Researcher: The target is NirD, the nitrite reductase small subunit from Microbulbifer: MSEVAITRAEWLQVCKRSDLVANSGVCALVGDRQIALFFLPDQEPQLYAIDNWDPIANAGVIGRGIVAEIDGELTVASPLYKQHYRLTDGQCLEEEDIKLDSFPVAFEGDDVLIQVDQ

The starting nanobody, numbered sequentially along its chain, is: EVQLVESGGGLVQPGGSLTLSCAASGSSINFYIMAWYRQAPGKKRELVAEITLRLRIDYMDSVKGRFTISRDNAKNSVYLQMNSLRAEDTAVYYCAARNVQYSNDEYTHWGQGTLVTVSS

Modelled complex:
């Protein structure tokens, strides 16, 4: 990042609230990025977004993974090889060098918003 | 957890102006919908103005054209410019924040309030 950082990402609508499935992931497209969105209504925060691409499985499958809590961390288990990615920051728990991009997400009325990297 | 502190209240003549400020700390307001509420003695607290993430603004009818809400995320602050003040604007004004990562519309974080008195 240059000394003059990009000062802000815009909040962009990615889907409607009604597109989300409780305690599950959905895949959304932002530009040409596939993003896995997770809505966990009993958690704080309730929304998470990480890259849908699983570099271990070499496939866009993260949104189909199963949410699990491991050692106090909210994760998604990859459907193919069962490694766990932390929902807050995308860190793979089994492979220290593997980390998915993560993104801020928000509710605004019936809209779901995301900030993608600049 | 965001903490909110209001300032700028005081005594002002009818027709006068005040600027209220809400300084936030502990978290960035980028992740909060922000609002000003007010409560006059013996009355229910009422929404005065709300400003969203995409800078959409809603005002109560009686203040439209007189009050302006703004946010400055770089300074982690929210403002209420109040012009053409009337006696009925006398109230304690509260800054409020709603966490955008929840699906409900509740304001859960509140300042202590700042008193505005409009009197000749």
């Amino acid at each position: 990042m240059s000394e003059v950082a990009i000062t802000r990402a815009e909040w962009l609508q990615v889907c409607k609230r009604s597109d989300l499935v409780a305690n599950s992931g959905v895949c959304a497209l932002v530009g040409d990025r596939q993003i896995a969105l997770f809505f966990l209504p009993d958690q704080e925060p309730q929304l998470y977004a990480i890259d849908n691409w699983d570099p271990i499985a070499n496939a866009g499958v993260i949104g189909r993974g199963i949410v699990a809590e491991i050692d106090g961390e909210l994760t998604v288990a990859s459907p193919l090889y069962k490694q766990h990615y932390r929902l807050t920051d995308g860190q793979c728990l089994e492979e220290e060098d593997i980390k998915l991009d993560s993104f801020p997400v928000a509710f605004e009325g019936d809209d779901v918003l995301i900030q993608v990297d600049q | 957890e965001v903490q909110l502190v209001e300032s700028g209240g005081g005594l002002v003549q009818p027709g006068g102006s005040l600027t209220l400020s809400c300084a936030a700390s502990g978290s960035s307001i980028n992740f909060y919908i922000m609002a000003w509420y007010r409560q006059a003695p013996g009355k229910k607290r009422e929404l005065v103005a709300e400003i969203t993430l995409r800078l959409r603004i809603d005002y109560m009818d009686s203040v439209k054209g007189r009050f302006t809400i703004s946010r400055d995320n770089a300074k982690n602050s929210v403002y209420l410019q109040m012009n053409s003040l009337r006696a009925e604007d006398t109230a304690v004004y509260y800054c409020a924040a709603r966490n955008v990562q929840y699906s409900n519309d509740e304001y859960t974080h509140w300042g202590q309030g700042t008193l505005v008195t409009v009197s000749s």

Modeller: All structures and binding outcomes here are predicted rather than measured.

Researcher: In the binder's CDR3, Ser103 hydrogen-bonds to target Arg17 and Gln46 and rests against Phe107. What does Ser103→Thr do?

Modeller: The design ranks higher and becomes the parent sequence for further edits. Thr103 keeps the backbone bond to target Gln46 and fits against Arg17, Phe39 and Phe107. Its extra methyl group probably fills space beside the aromatic rings.

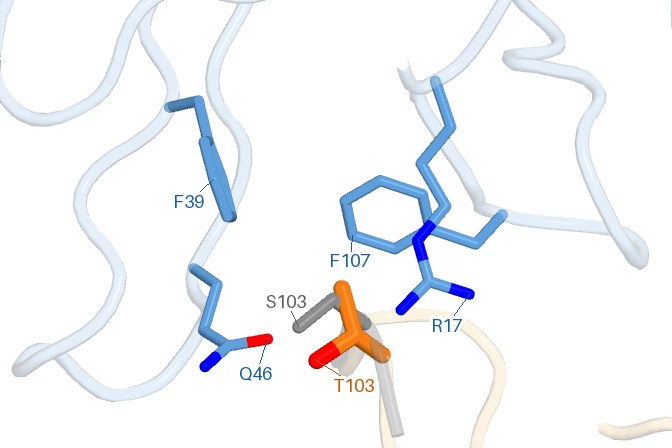
Ser103→Thr, with the old side chain gray, the new one orange, and target Arg17, Phe39, Gln46 and Phe107 blue. Each close-up shows one of several predicted models, with close polar atoms joined by dashes; the description keeps to bonds found in a majority of the models.

Researcher: What about Ile33→Thr, Thr52→Ser and Val100→Ala together? Ile33 grazes target Glu108, Thr52 hydrogen-bonds to it, and Val100 touches target Ala106 while pairing with the Phe107 backbone.

Modeller: Predicted affinity is higher, and all three carry forward. Thr33 has no lasting contact, Ser52 and Ala100 preserve the hydrogen bonds, and binder Arg54 engages target Glu108 more fully. Smaller side chains may let the loops settle, but no single edit can be credited.

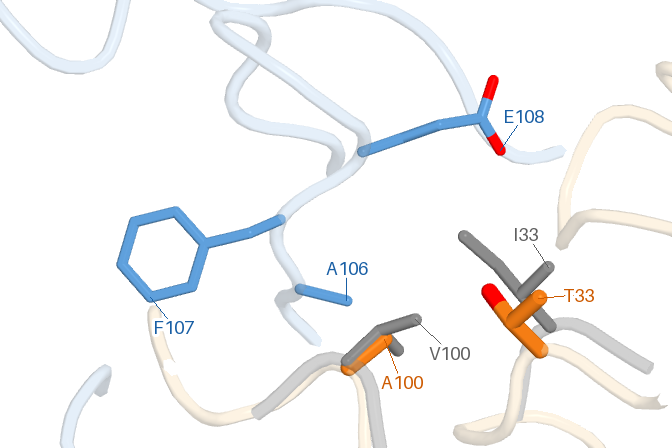
Val100→Ala and Ile33→Thr with target Ala106, Phe107 and Glu108.

Researcher: In this parent sequence, Thr103 also offers its hydroxyl to target Gln46. How does Thr103→Val fare?

Modeller: It ranks about level, so threonine stays. Valine retains the backbone bond and the packing with target Arg17, Phe39 and Phe107, suggesting that branched shape matters more than the hydroxyl.

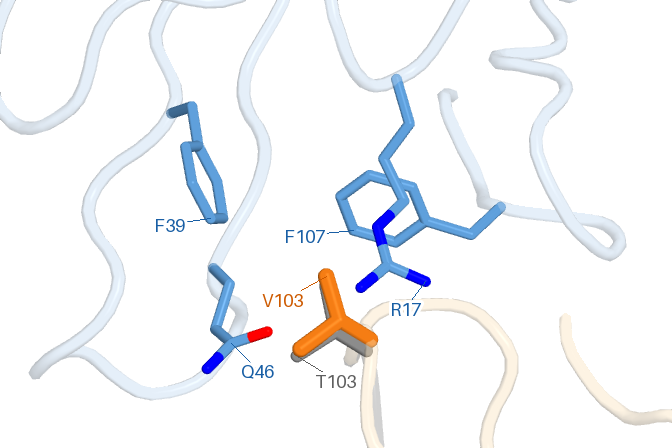
Thr103→Val with target Arg17, Phe39, Gln46 and Phe107.

Researcher: And Arg54→His with Thr103→Ser? Arg54, in CDR2, forms salt bridges with target Glu108 and Asp111, while Thr103 sits against Phe39 and Phe107.

Modeller: The modelled interaction gets far weaker. His54 contacts target Trp11 and Leu113 but forms no salt bridge, and Ser103 loses Phe39. Removing positive charge from an acidic patch probably adds to the cost of undoing the threonine gain.

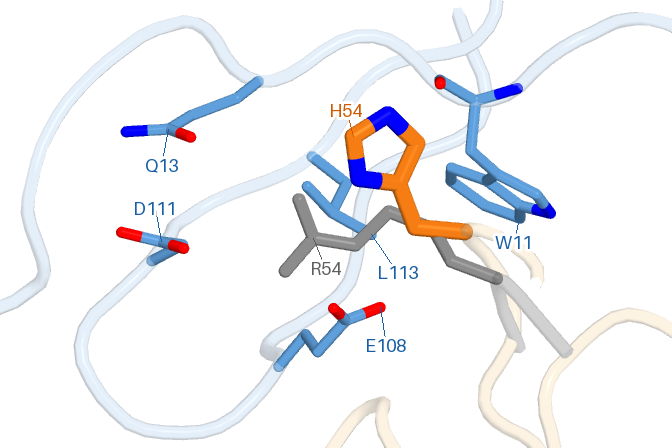
Arg54→His with target Trp11, Glu108, Asp111 and Leu113.

Researcher: Binder Arg56 only brushes target Glu108 and Asp111. What happens with Arg56→Thr?

Modeller: Predicted affinity is essentially unchanged, and the parent sequence stands. Thr56 just skims target Glu108, so one marginal contact seems to replace another.

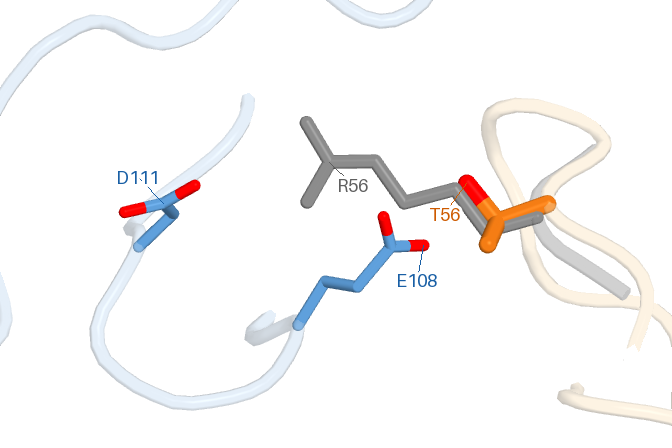
Arg56→Thr with target Glu108 and Asp111.

Researcher: In CDR1, Asn30 hydrogen-bonds to target Trp11 and Gln115 and lies against the tryptophan. What of Asn30→Leu?

Modeller: It is comparable by the score and is not adopted. Leucine leans on both target residues, so packing may make up for the missing hydrogen bonds.

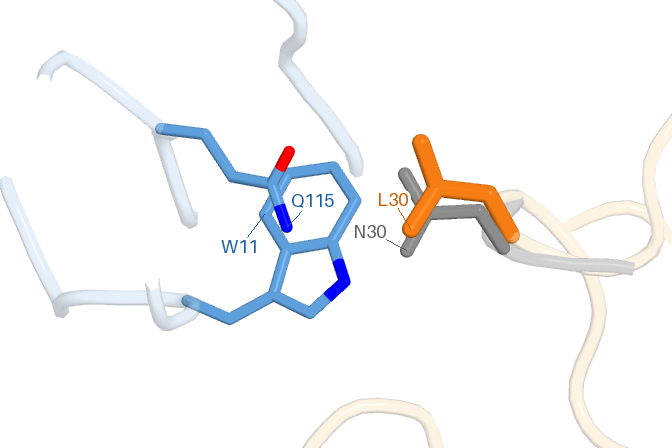
Asn30→Leu with target Trp11 and Gln115.

Researcher: How about Ser52→Thr and Thr103→Pro? The old residues hydrogen-bond to target Glu108 and Gln46, respectively.

Modeller: That design ranks lower. Thr52 keeps serine's contacts, but Pro103 loses target Phe39 and the bonds to Gln46, and binder Gln101 loses its backbone pairing with Gln46. Proline is the likelier cause, since it lacks an amide hydrogen and constrains the loop.

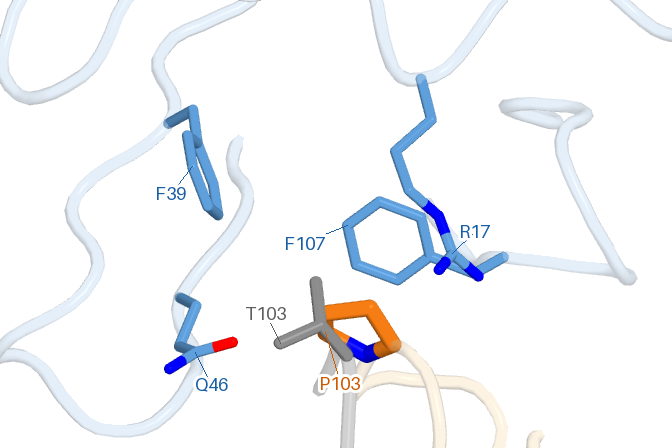
Thr103→Pro with target Arg17, Phe39, Gln46 and Phe107.

Researcher: Suppose Ser52→Thr comes with Phe31→Ile. Ser52 bonds to target Glu108, and Phe31 contacts target Trp11 and Pro104.

Modeller: This pair is expected to enhance affinity and gives the new parent sequence. Ile31 touches only Trp11, and Thr52 holds Glu108. Binder Gln101 gains a hydrogen bond to the target's Val105 backbone, although binder Asn30 loses its bonds to Trp11. Less bulk at 31 may reseat the binder, but neither edit appears alone.

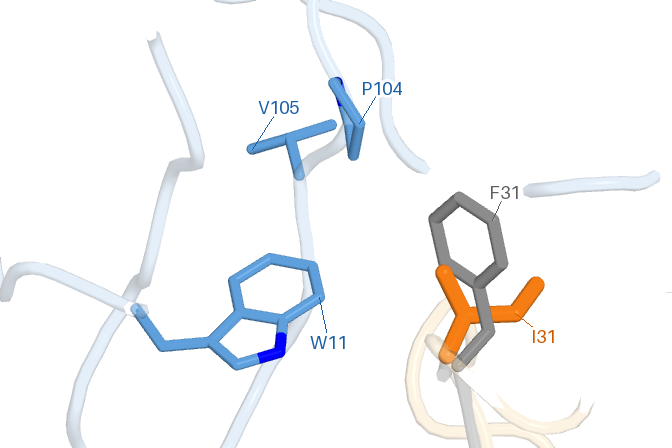
Phe31→Ile with target Trp11, Pro104 and Val105.

Researcher: Leu53 nestles against target Trp11 and Leu113, and Arg56 now has a salt bridge to Glu108. What follows from Leu53→Lys and Arg56→Tyr?

Modeller: Predicted affinity is much lower. Lys53 forms its own bridge to target Glu108 but leaves Leu113, while Tyr56 hardly reaches Glu108. The new ion pair apparently cannot offset both a charge in a hydrophobic spot and the loss of arginine.

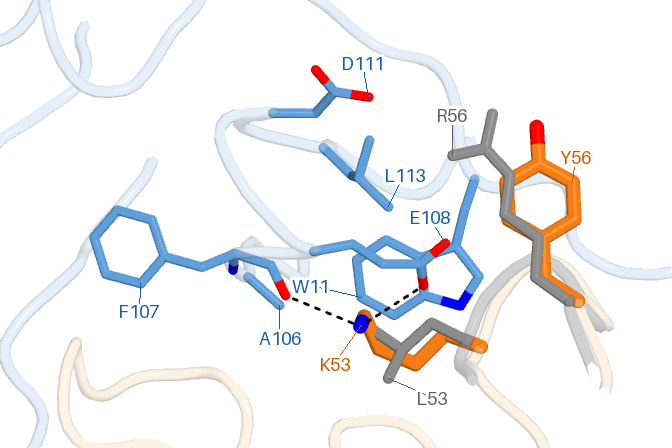
Leu53→Lys and Arg56→Tyr with target Trp11, Glu108 and Leu113.

Researcher: Consider Ile31→Pro, Thr52→Arg and Arg56→Lys. Ile31 meets target Trp11, and the other two bond to target Glu108.

Modeller: The design is far inferior by the score. Pro31 scarcely meets Trp11, Arg52 touches Glu108 without bonding to it, and Lys56 finds no steady partner. Positive charge near this glutamate seems insufficient without suitable geometry, though proline may share the blame.

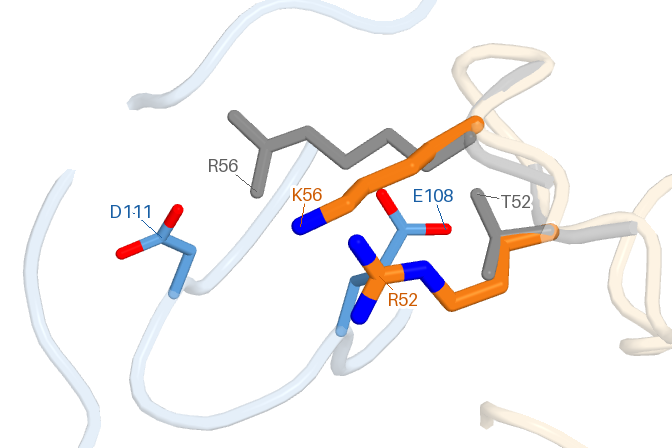
Thr52→Arg and Arg56→Lys with target Glu108 and Asp111.

Researcher: What about Leu53→Met, Ala100→Val and Tyr102→His? Leu53 contacts target Trp11 and Leu113, Ala100 pairs with the target's Phe107 backbone, and Tyr102 lies across target Glu44, Pro45 and Gln46.

Modeller: Together they rank far lower. Met53 loses Leu113 and the backbone bond to target Glu108. His102 hydrogen-bonds to Glu44 but leaves Pro45, and Val100 adds contact with target Ala106. Poorer fit at 53 and 102 plausibly outweighs the additions.

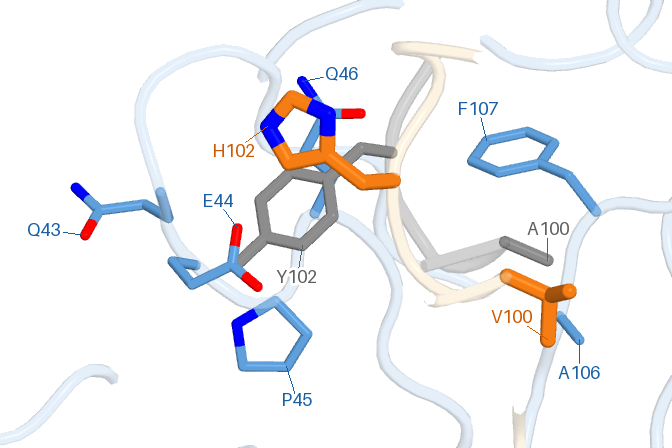
Tyr102→His and Ala100→Val with target Glu44, Pro45, Gln46, Ala106 and Phe107.

Researcher: Asn30 currently rests on target Trp11 and hydrogen-bonds to Gln115. How does Asn30→Asp compare?

Modeller: It is expected to reduce affinity sharply. Asp30 makes a backbone bond to Trp11 but loses the packing and the Gln115 bond. Since leucine is tolerated in an earlier parent sequence, the trouble is probably negative charge beside the tryptophan more than the missing bond.

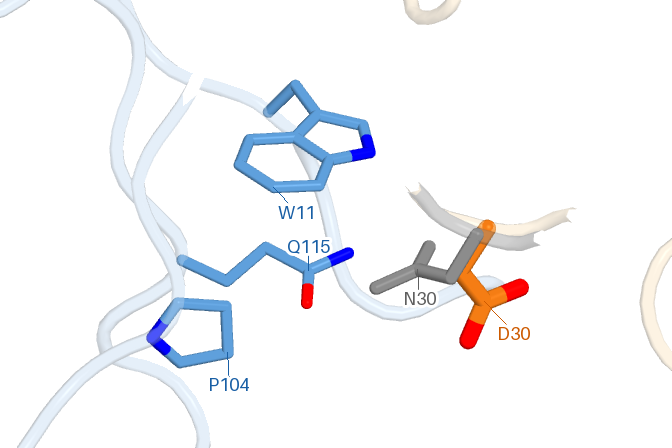
Asn30→Asp with target Trp11, Pro104 and Gln115.

Researcher: And Leu53→Ile, Ala100→Tyr and Thr103→Val? On the target, the first position touches Trp11 and Leu113, the second the Phe107 backbone, and the third Arg17, Phe39, Gln46 and Phe107.

Modeller: The modelled interaction gets much weaker. Tyr100 reaches target Ala106, but Ile53 loses Leu113, Val103 loses Phe39, and binder Gln101 releases target Val105. Valine alone at 103 is neutral in the earlier design, so suspicion falls on tyrosine's bulk or isoleucine's different branching.

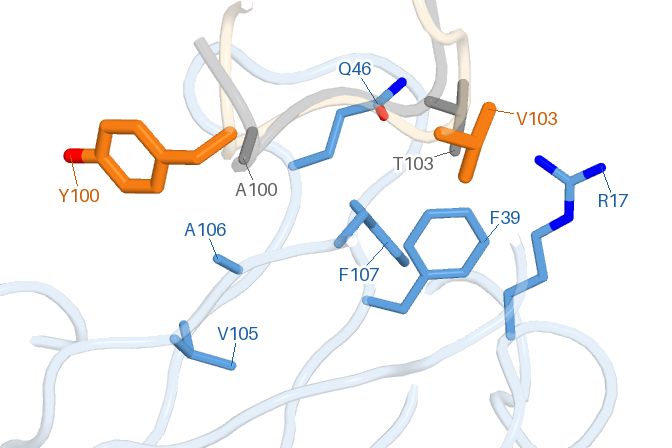
Thr103→Val and Ala100→Tyr with target Arg17, Phe39, Val105, Ala106 and Phe107.

Researcher: What do Leu55→Gly and Thr103→Pro give? Leu55 grazes target Arg8, and Thr103 has its backbone bond to target Gln46.

Modeller: A design that ranks much lower. Gly55 makes no stable contact, and proline again comes with the loss of target Phe39 and of the backbone bonds to Gln46. Glycine might also loosen CDR2, though the contacts do not show that.

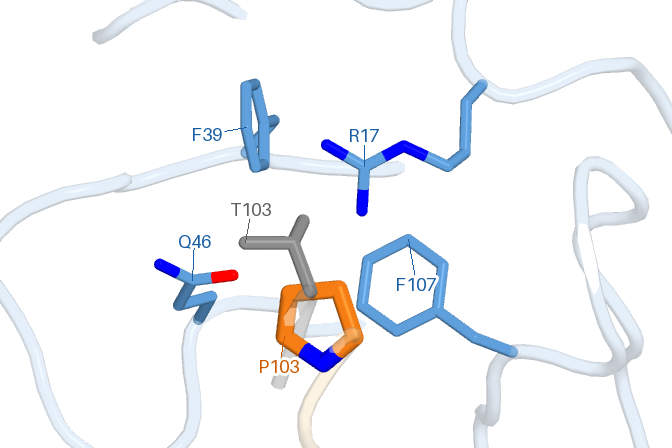
Thr103→Pro with target Arg17, Phe39, Gln46 and Phe107.

Researcher: Take Asn30→Ser, Ala100→Gly and Tyr102→Arg. The old residues meet target Trp11 and Gln115, the Phe107 backbone, and the Glu44 to Gln46 stretch, respectively.

Modeller: Predicted affinity is lower. Ser30 has only a backbone bond to Trp11, and Gly100 keeps its pairing. Arg102 forms a salt bridge with Glu44, as binder Asp105 does with target Arg17, but these seem not to repay the lost packing at 30 and 102.

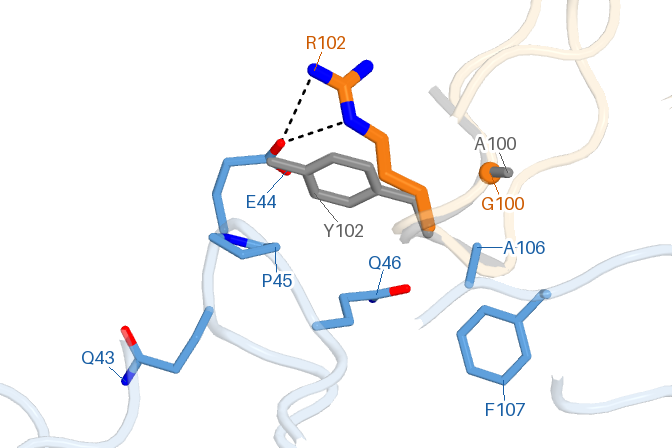
Tyr102→Arg and Ala100→Gly with target Glu44, Pro45, Gln46 and Phe107.

Researcher: How do Arg54→His, Ala100→Ile and Gln101→Ile fare? Arg54 bridges to target Glu108 and Asp111, Ala100 bonds to target Phe107, and Gln101 contacts target Pro45, Gln46 and Val105.

Modeller: They are greatly inferior by the score. No reliable binding arrangement emerges, so new contacts cannot be described. Losing the arginine's salt bridges is a plausible contributor.

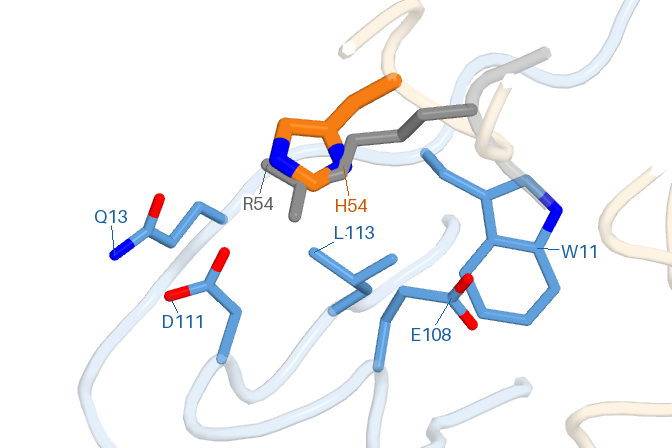
Arg54→His with target Trp11, Glu108, Asp111 and Leu113.

Researcher: What of Leu53→Phe and Arg56→Glu, where leucine sits against target Trp11 and Leu113 and arginine pairs with Glu108?

Modeller: The pair is expected to reduce affinity greatly. Phe53 touches target Trp11, Ala106 and Glu108 but not Leu113. Glu56 brings negative charge close to Glu108, and binder Thr52 loses its hold there. Repulsion and a mismatched shape probably both contribute.

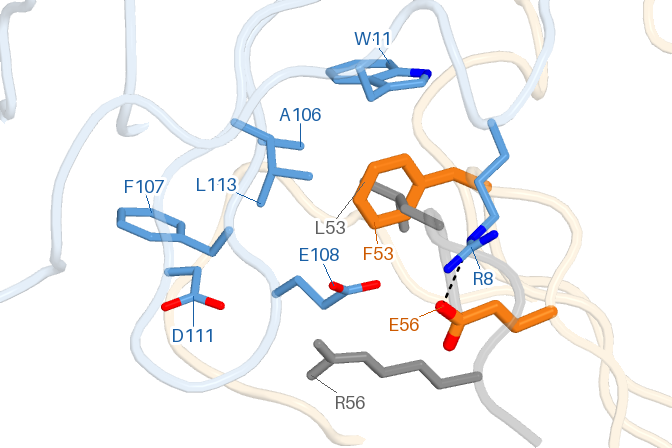
Leu53→Phe and Arg56→Glu with target Trp11, Ala106, Glu108 and Leu113.

Researcher: And Arg54→Asn, Arg56→Ser and Ala100→Val? Both arginines pair with target Glu108, Arg54 also with Asp111, and Ala100 bonds to the target's Phe107 backbone.

Modeller: This ranks far lower, and the binder's placement is too uncertain to read contacts from. The likely reason is that the acidic patch loses its positive partners.

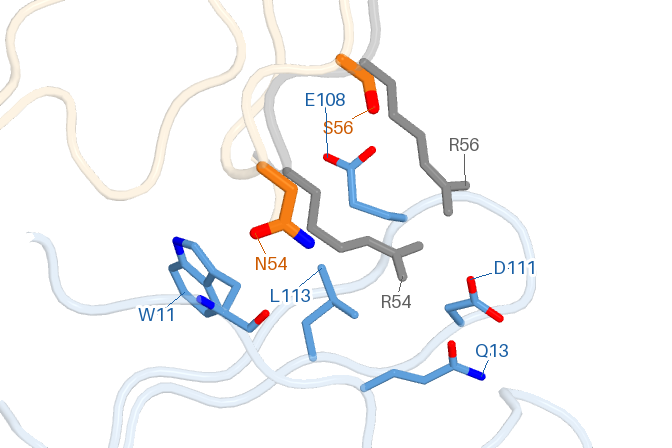
Arg54→Asn and Arg56→Ser with target Trp11, Glu108, Asp111 and Leu113.

Researcher: Which design is best overall?

Modeller: The parent sequence carrying Phe31→Ile, Ile33→Thr, Val100→Ala and Ser103→Thr, with position 52 back at threonine. It ranks far higher than the start, and its interface is confidently predicted: EVQLVESGGGLVQPGGSLTLSCAASGSSINIYTMAWYRQAPGKKRELVAEITLRLRIDYMDSVKGRFTISRDNAKNSVYLQMNSLRAEDTAVYYCAARNAQYTNDEYTHWGQGTLVTVSS

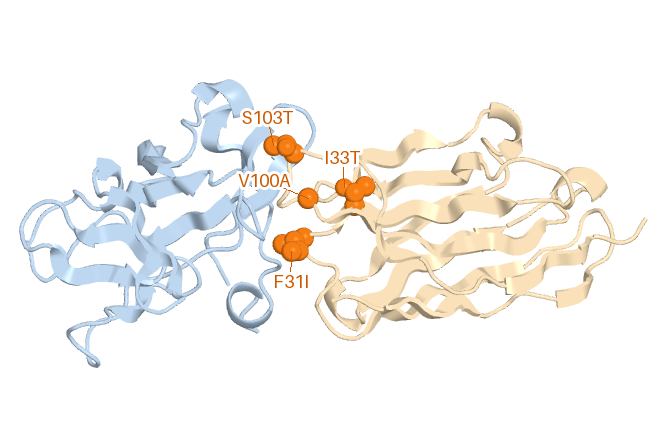
The final complex, with the target pale blue, the binder pale orange and side chains that differ from the start as orange spheres.

Researcher: So what does this target want from a binder?

Modeller: In CDR2, the predictions favor Arg54 facing target Glu108 and Asp111, supported by a small hydroxyl side chain at 52. Arg56 can add a salt bridge, though threonine does as well where that bridge is absent. At 53 they favor leucine, the only residue tried there that reaches both target Trp11 and Leu113. In CDR1, they favor uncharged residues against Trp11, with asparagine or leucine at 30 and isoleucine at 31.

In CDR3, they favor backbone bonds to target Gln46 and Phe107, with a small alanine at 100, glutamine at 101, tyrosine at 102 covering the target loop around Pro45, and threonine or valine at 103 beside target Phe39.

They disfavor aspartate at 30, glutamate at 56, proline at 103, bulk at 100 and replacing Leu53 or Arg54. Only the aspartate warning rests on an isolated edit, so the others are less certain.